A glutamate on a loop beside the target's helices is the most distinctive residue of this site, a negative charge flanked in sequence by hydrophobic side chains. The target is a bacterial polymerase beta nucleotidyltransferase domain-containing protein, possibly just one domain of it, and the binder is a 120-residue nanobody. Nothing here has been tested at the bench: all structures and effects on binding are a model's predictions.

Target sequence: MNKIIYLISTHINIFELFTEVYIFGSIVKNSEFPNDIDLLLVYEEYTKEIENEKNIIDEFLATLFKLEIDITLLSEKELMQTNFLEKISFNYQKLK

Starting nanobody: QVQLQESGGGLVQAGGSLRLSCAASGSIFNAHRMGWYRQAPGKQRELVAAIFSETLIAYANSVKGRFTISRDNAANTVYLQMNSLKPEDTAVYYCNVVLKIGPGKLAYYWGQGTQVTVSS

Predicted complex (target, then binder):
């Protein structure tokens, strides 16, 4: 298991406001040297705290790992409507 | 409700040290996140250091190796040890505590701030 994925998984409560969390992209494809960390954060109802928390998580993880963090925010409804998981199927790990 | 009171700020010469304290009026044992932010005149508030549980700590690049964040759950206090201070560290420093108040619900608390001034 990639050390970054492991560390995030063992501290999953950093995503307390989000109902589902997925990691995808090069880090999931067993890339030895990922350029960034791609996350999908899923929320039920939009609030300004959702956007604020996303920005804090971005800054925190970027500082912790010294990598660019690429966060996609979707509501549960948008997740179903956009087929995002289908577009990245087989190349993600669900963390929450 | 949690109230936060910062202390330990002041005037110090470059190269000196200060220790900031943030006393909380309630338990911080289950804190989701605790951190220190700073704001210099004319600038946006920026993260200095954050502790997520006792095992996940991040520092801004500008302070890494010089500042240390810690907490004492028995004293309900968060600390920032600031060594090798530079004039660029001059700012108002704010304590932040985030508590989980239910499933998927967080409460955000901020202190009033303490001034740190580093003279050359």
């Amino acid at each position: 298991m990639n050390k970054i994925i492991y560390l995030i998984s063992t501290h999953i409560n950093i995503f307390e406001l989000f109902t589902e969390v997925y990691i995808f992209g090069s880090i999931v494809k067993n890339s030895e040297f990922p350029n960034d960390i791609d996350l999908l954060l899923v929320y039920e109802e939009y609030t300004k705290e959702i956007e604020n928390e996303k920005n804090i998580i971005d800054e925190f993880l970027a500082t912790l790992f010294k990598l660019e963090i690429d966060i996609t925010l979707l509501s549960e409804k948008e997740l179903m409507q956009t087929n995002f998981l289908e577009k990245i199927s087989f190349n993600y790990q669900k963390l929450k | 409700q949690v109230q936060l009171q910062e202390s330990g700020g002041g005037l110090v010469q470059a190269g000196g040290s200060l220790r900031l304290s943030c006393a909380a009026s309630g338990s911080i044992f289950n804190a989701h996140r605790m951190g220190w932010y700073r704001q210099a005149p004319g600038k946006q508030r920026e993260l200095v250091a954050a502790i997520f549980s006792e095992t996940l700590i991040a520092y801004a690049n500008s302070v890494k190796g010089r500042f240390t964040i810690s907490r004492d759950n028995a004293a309900n206090t968060v600390y920032l040890q600031m060594n090798s201070l530079k004039p660029e560290d001059t700012a108002v420093y704010y304590c932040n505590v985030v508590l989980k108040i239910g499933p998927g619900k967080l409460a955000y608390y901020w202190g009033q701030g303490t001034q740190v001034t580093v003279s050359s």

Residues are numbered sequentially along each chain, without an antibody numbering scheme. The loop glutamate is the target's E16, and the nanobody's CDR3 meets it through K100, G104 and L106. In CDR1, H32 rests on target I14 and R33 forms a salt bridge with target E53. CDR2 covers a hydrophobic patch around target F60. Each variant is compared with its parent, the best design up to that point.

## K100Y

K100Y, in CDR3, is predicted to be damaging. The parent's lysine both lies against target E16 and forms a salt bridge with it. Tyrosine keeps the packing but has no positive charge to offer the carboxylate, so the lost salt bridge is the likely cost.

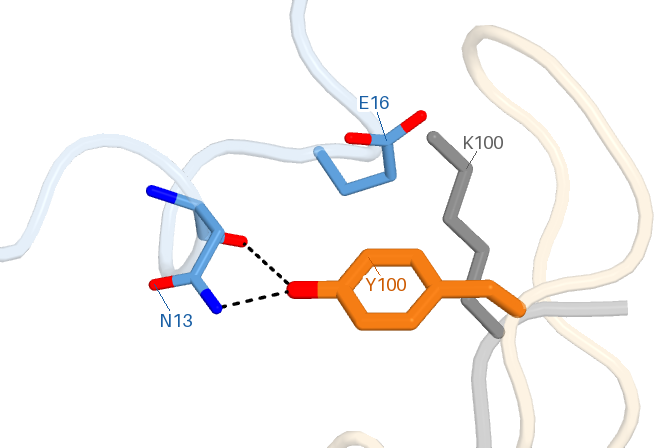
K100Y near target N13 and E16, with the old side chain in gray, the new one in orange and target residues in blue. Dashes in these pictures mark polar contacts in a single prediction; the text goes by what most predictions agree on, which may be fewer bonds.

## F52L and L106V

The variant carrying F52L in CDR2 and L106V in CDR3 scores below the parent. Both smaller side chains keep their partners: target I14 and F60 for L52, and target E16 and L17 for V106. Binder H32 gains contact with target N13, and framework L47 with target E59 and F60, while binder R33 leaves target I56. Smaller residues may fill the surface less well, but neither mutation can be singled out.

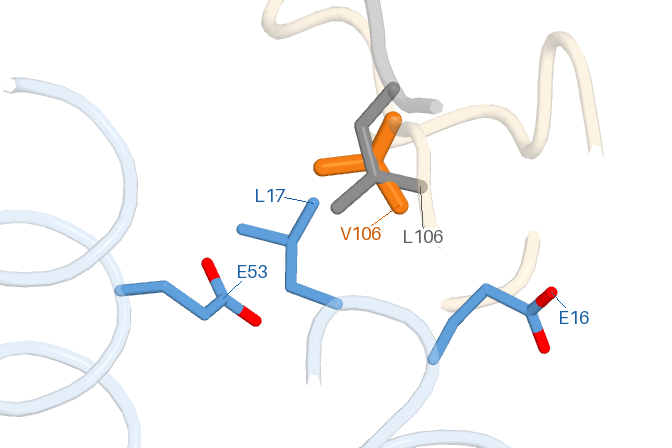
L106V with target E16, L17 and E53.

## G104Q and Y108P

Together, the CDR3 mutations G104Q and Y108P are predicted to be tolerated, and the parent stays. Q104 gives up glycine's backbone hydrogen bond to target E16 and lies against target L17 and T19 instead. Proline loses the tyrosine's packing on target E49 and its hydrogen bond to E53. Binder H32 now hydrogen-bonds to E53, and binder L106 slips off E16. The gains and losses may simply cancel.

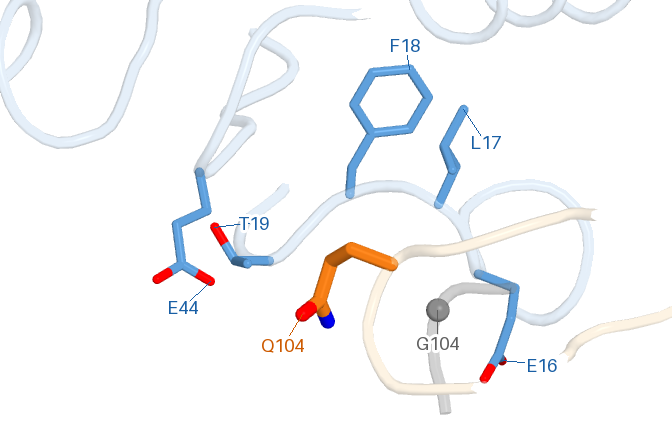
G104Q with target E16, L17, F18, T19 and E44.

## L106Y

With L106Y, the nanobody is far less likely to bind, by the model. Leucine sits against target E16 and L17, whereas the tyrosine variant cannot be placed reliably on the target. There are no new contacts to read, though a large, rigid ring plausibly does not fit where the branched leucine does.

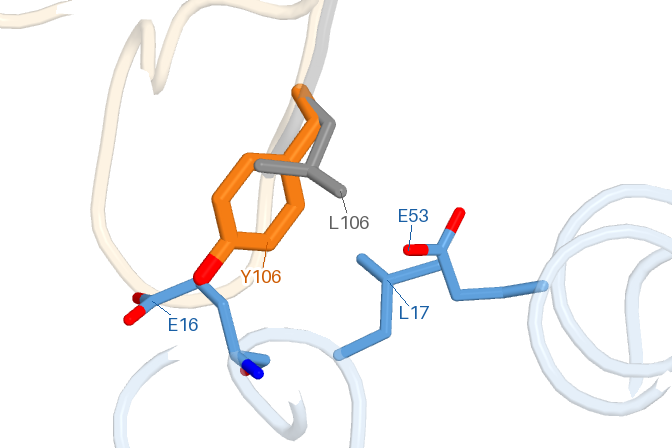
L106Y laid onto the parent's pose, with target E16, L17 and E53.

## K100R and L106N

K100R combined with L106N scores far below the parent. The model settles on no dependable arrangement of the complex. Arginine retains the charge that pairs with target E16, although its shape differs, and asparagine puts a polar amide where leucine touches target L17. Losing that hydrophobic contact is a reasonable suspect, but either mutation could be responsible.

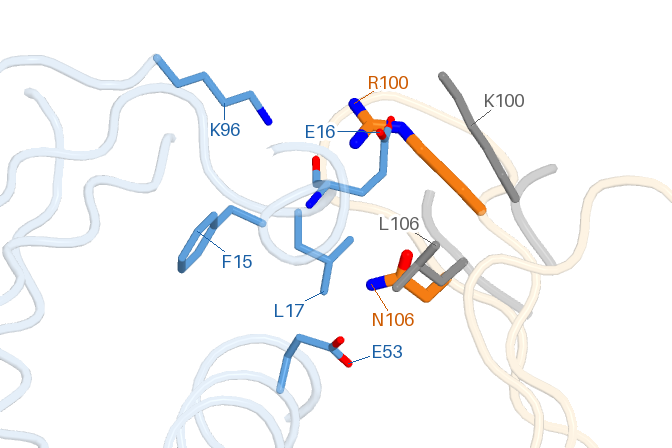
L106N and K100R laid onto the parent's pose, with target F15, E16, L17, E53 and K96.

## H32R

In CDR1, H32R is predicted to be damaging. Histidine rests its ring on target I14, and with arginine the binding mode becomes uncertain. Contacts therefore cannot explain the result, but a positive charge alone does not seem to suit this position, despite the target's nearby glutamates.

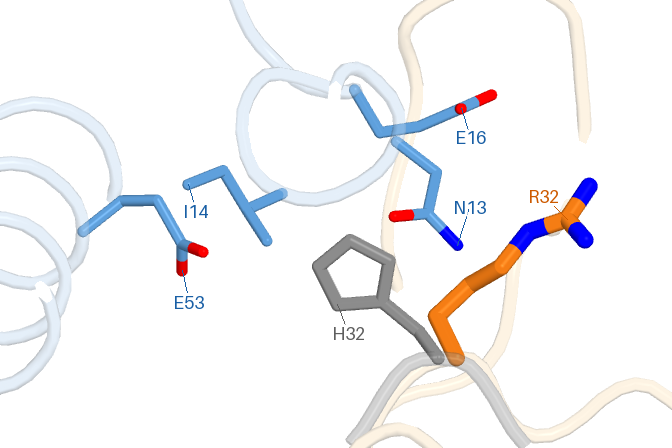
H32R with target N13, I14, E16 and E53.

## H32T

H32T also scores below the parent. Threonine loses histidine's contact with target I14 and finds no lasting replacement. Its short side chain probably cannot reach the surface that the ring covers.

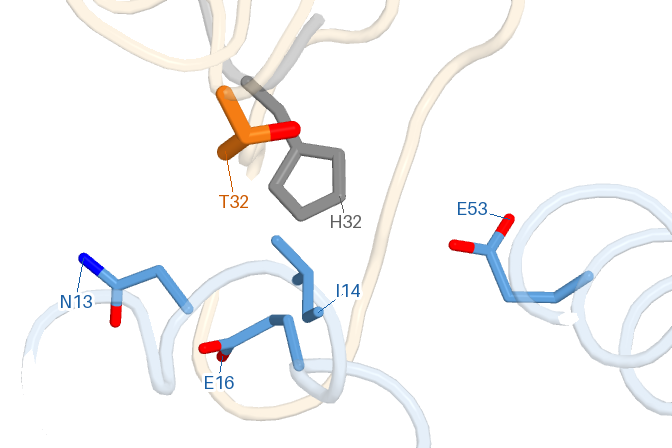
H32T with target N13, I14, E16 and E53.

## I57K, A58V and L106S

I57K and A58V in CDR2, together with L106S, leave the nanobody less likely to bind, by the model. Position 57 makes no stable contact before or after. V58 adds target E59 to alanine's contact with F60, while S106 keeps target L17 but loses E16.

The nanobody also shifts on the target. Binder H32 and K64 gain hydrogen bonds to target E53 and T63 respectively, and binder L47 reaches target I56, but G104 loses its backbone bond to E16. A looser hold on E16 may outweigh these additions, though the mutations are not separated.

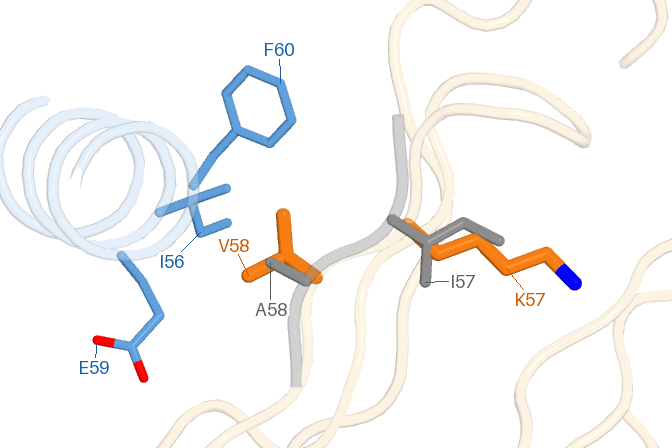
A58V and I57K, with the parent laid onto the new pose, near target I56, E59 and F60.

## H32Y

H32Y is predicted to be advantageous, and this variant becomes the parent. Where histidine only leans on target I14, tyrosine packs against target N13 and E16 and hydrogen-bonds to the backbone of N13, I14 and E16. A larger aromatic side chain appears to reach the start of the target's loop better than histidine, arginine or threonine. This variant cannot tell whether the ring or the hydroxyl matters more.

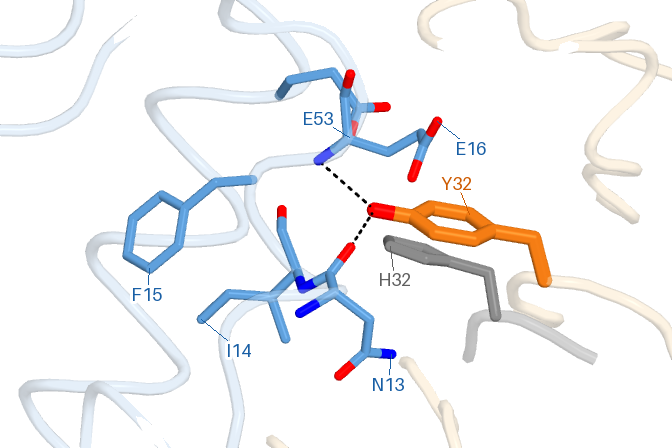
H32Y with target N13, I14, F15, E16 and E53.

## A58M, Y59L and K100Y

A variant with A58M, Y59L and K100Y scores below the new parent. M58 touches target E59 and F60, as alanine does in this parent, and L59 loses tyrosine's glancing contact with target E59 and T63. Y100 again packs on target E16 without a salt bridge. Binder R33 also leaves target I56, and binder L47 leaves E59. K100Y is unfavorable alone and could account for the drop, so little can be concluded about the CDR2 mutations.

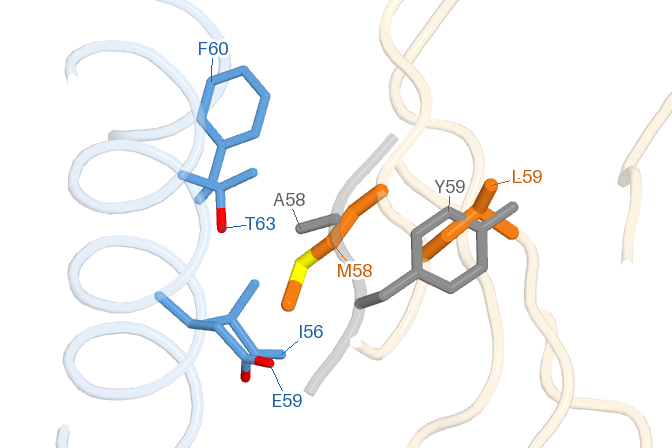
A58M and Y59L with target I56, E59, F60 and T63.

## F29S

The model predicts that F29S, in CDR1, is tolerated. Neither phenylalanine nor serine has a persistent contact with the target, which may be why so large a change in size and polarity makes little difference. The parent is kept.

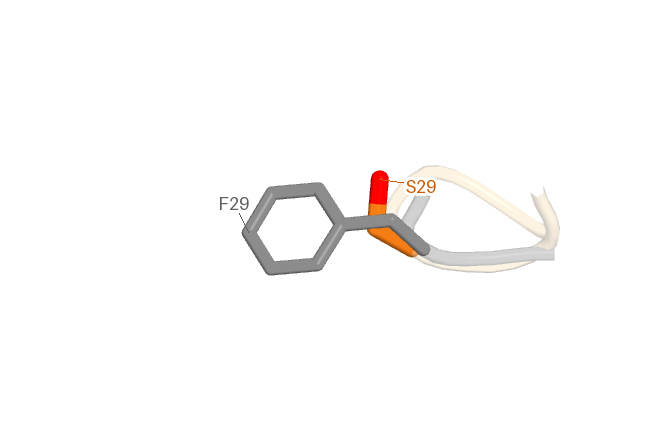
F29S, with no target residue close enough to be drawn.

## F52M and I101L

Pairing F52M with I101L makes the nanobody more likely to bind, by the model, and both are carried forward. In this parent F52 touches target I14 and I56, whereas methionine lies across target N13, I14 and F60. Around it, binder R33 and A50 gain contact with F60, and binder L56 with target L64.

A flexible hydrophobic chain may let CDR2 settle more closely on this patch. Position 101 in CDR3 stays off the target, which points toward F52M, but an effect of I101L on loop shape is not excluded.

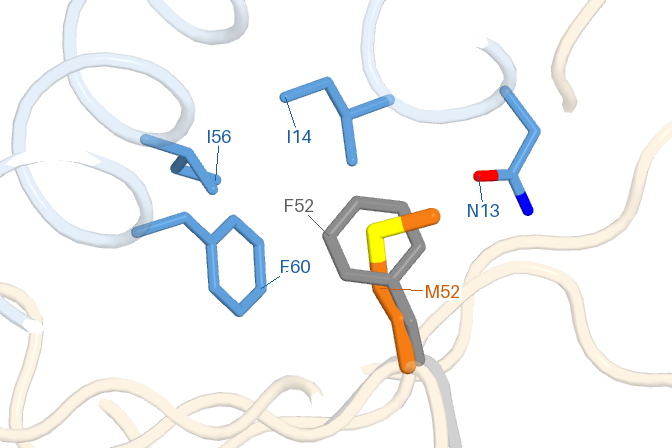
F52M with target N13, I14, I56 and F60.

## T55Y

T55Y scores about level with the parent and is not kept. This CDR2 threonine only grazes target H11 and L64, and tyrosine grazes just L64, while neighboring binder L56 loses its contact with L64. The added bulk seems to find no useful surface at this edge of the interface.

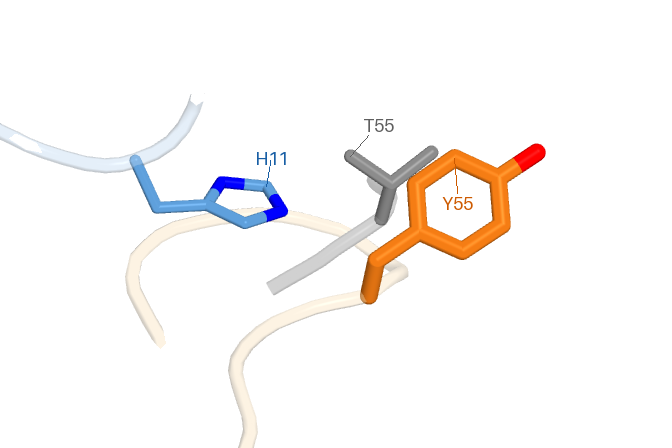
T55Y with target H11.

## G104L

G104L scores above the parent and takes its place. Leucine preserves the backbone hydrogen bond to target E16 and adds side-chain packing on target L17, F18 and T19. Binder L56 also gains contact with target I14. The likely benefit is hydrophobic cover for a stretch that glycine leaves bare. Glutamine reaches part of the same stretch in the earlier variant with Y108P, but there the backbone bond is lost.

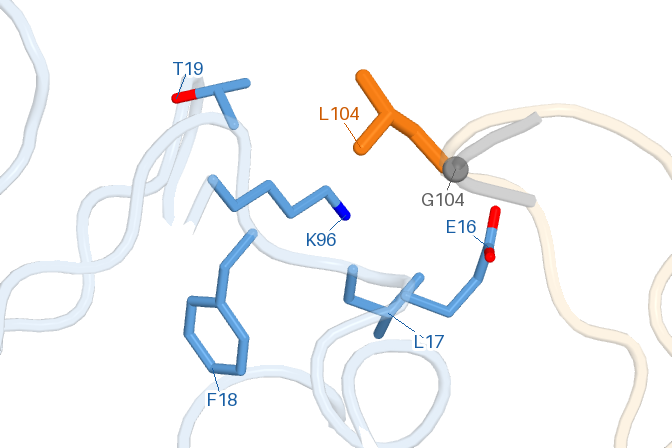
G104L with target E16, L17, F18, T19 and K96.

## A31L, E54G and T55G

The combination of A31L in CDR1 with E54G and T55G in CDR2 is predicted to be advantageous, and it becomes the parent. None of the new residues holds a stable contact with the target, and threonine's faint touch on target H11 and L64 disappears. Binder Y59 gains a backbone hydrogen bond to target T63, while binder L56 leaves target I14.

The contacts do not readily explain the gain. Glycines may ease the CDR2 turn, and removing a glutamate may help against an acidic target, but no mutation here is isolated.

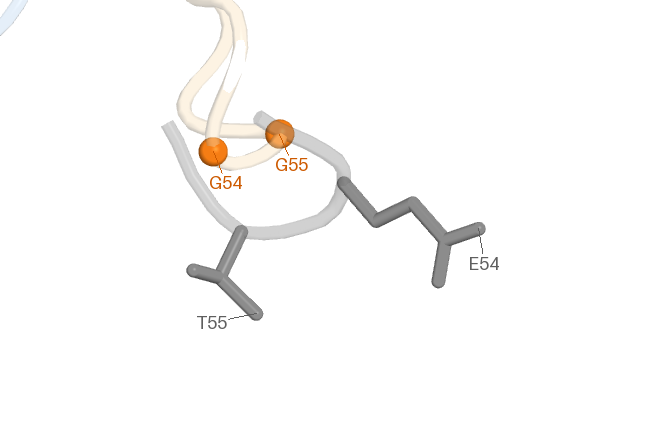
T55G and E54G, with the parent laid onto the new pose and no target residue close enough to be drawn.

## Y32F

Y32F is predicted to be tolerated, and the parent retains tyrosine. Phenylalanine still packs on target N13 and E16 but, lacking the hydroxyl, loses the hydrogen bonds to the target backbone. This suggests that the ring supplies most of the benefit at position 32. The hydrogen bonds may only repay the cost of taking the hydroxyl out of water.

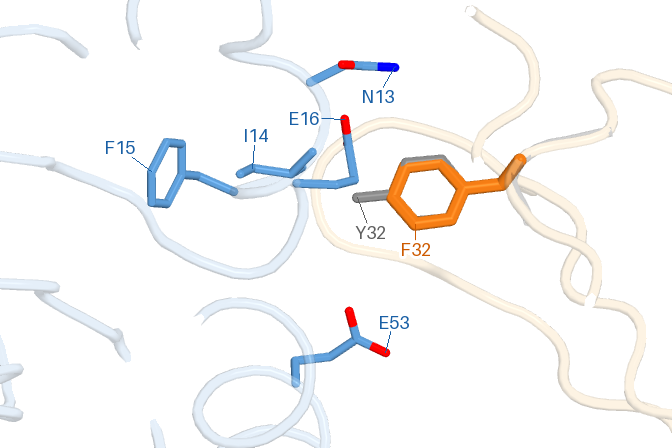
Y32F with target N13, I14, F15, E16 and E53.

## The resulting design and what the target favors

The best design carries A31L, H32Y, F52M, E54G, T55G, I101L and G104L. It scores far above the starting nanobody, and its interface is predicted with confidence.

Final nanobody: QVQLQESGGGLVQAGGSLRLSCAASGSIFNLYRMGWYRQAPGKQRELVAAIMSGGLIAYANSVKGRFTISRDNAANTVYLQMNSLKPEDTAVYYCNVVLKLGPLKLAYYWGQGTQVTVSS

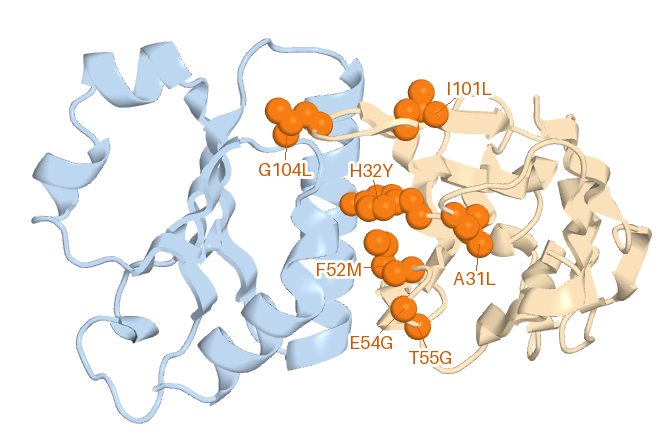
The final complex, with the target in pale blue, the binder in pale orange and side chains that differ from the start as orange spheres.

Around target E16, the predictions favor a binder that combines charge pairing with close packing. That means lysine at 100 for the salt bridge, tyrosine or phenylalanine at 32 against target N13 and E16, and leucines at 104 and 106 over target L17, with the backbone of 104 bonded to E16.

On the helices, they favor hydrophobic cover for target I14, F60 and L64, supplied by binder A50, M52, L56 and A58. Binder R33 pairs with target E53, although it is never varied. Binder Y108 also bonds to E53 but appears dispensable, at least alongside G104Q. Positions 29 and 55 seem permissive.

The predictions argue against tyrosine at 100 or 106 and against arginine or threonine at 32. Smaller or polar residues at 106 also fare poorly, though each is tried only with other mutations.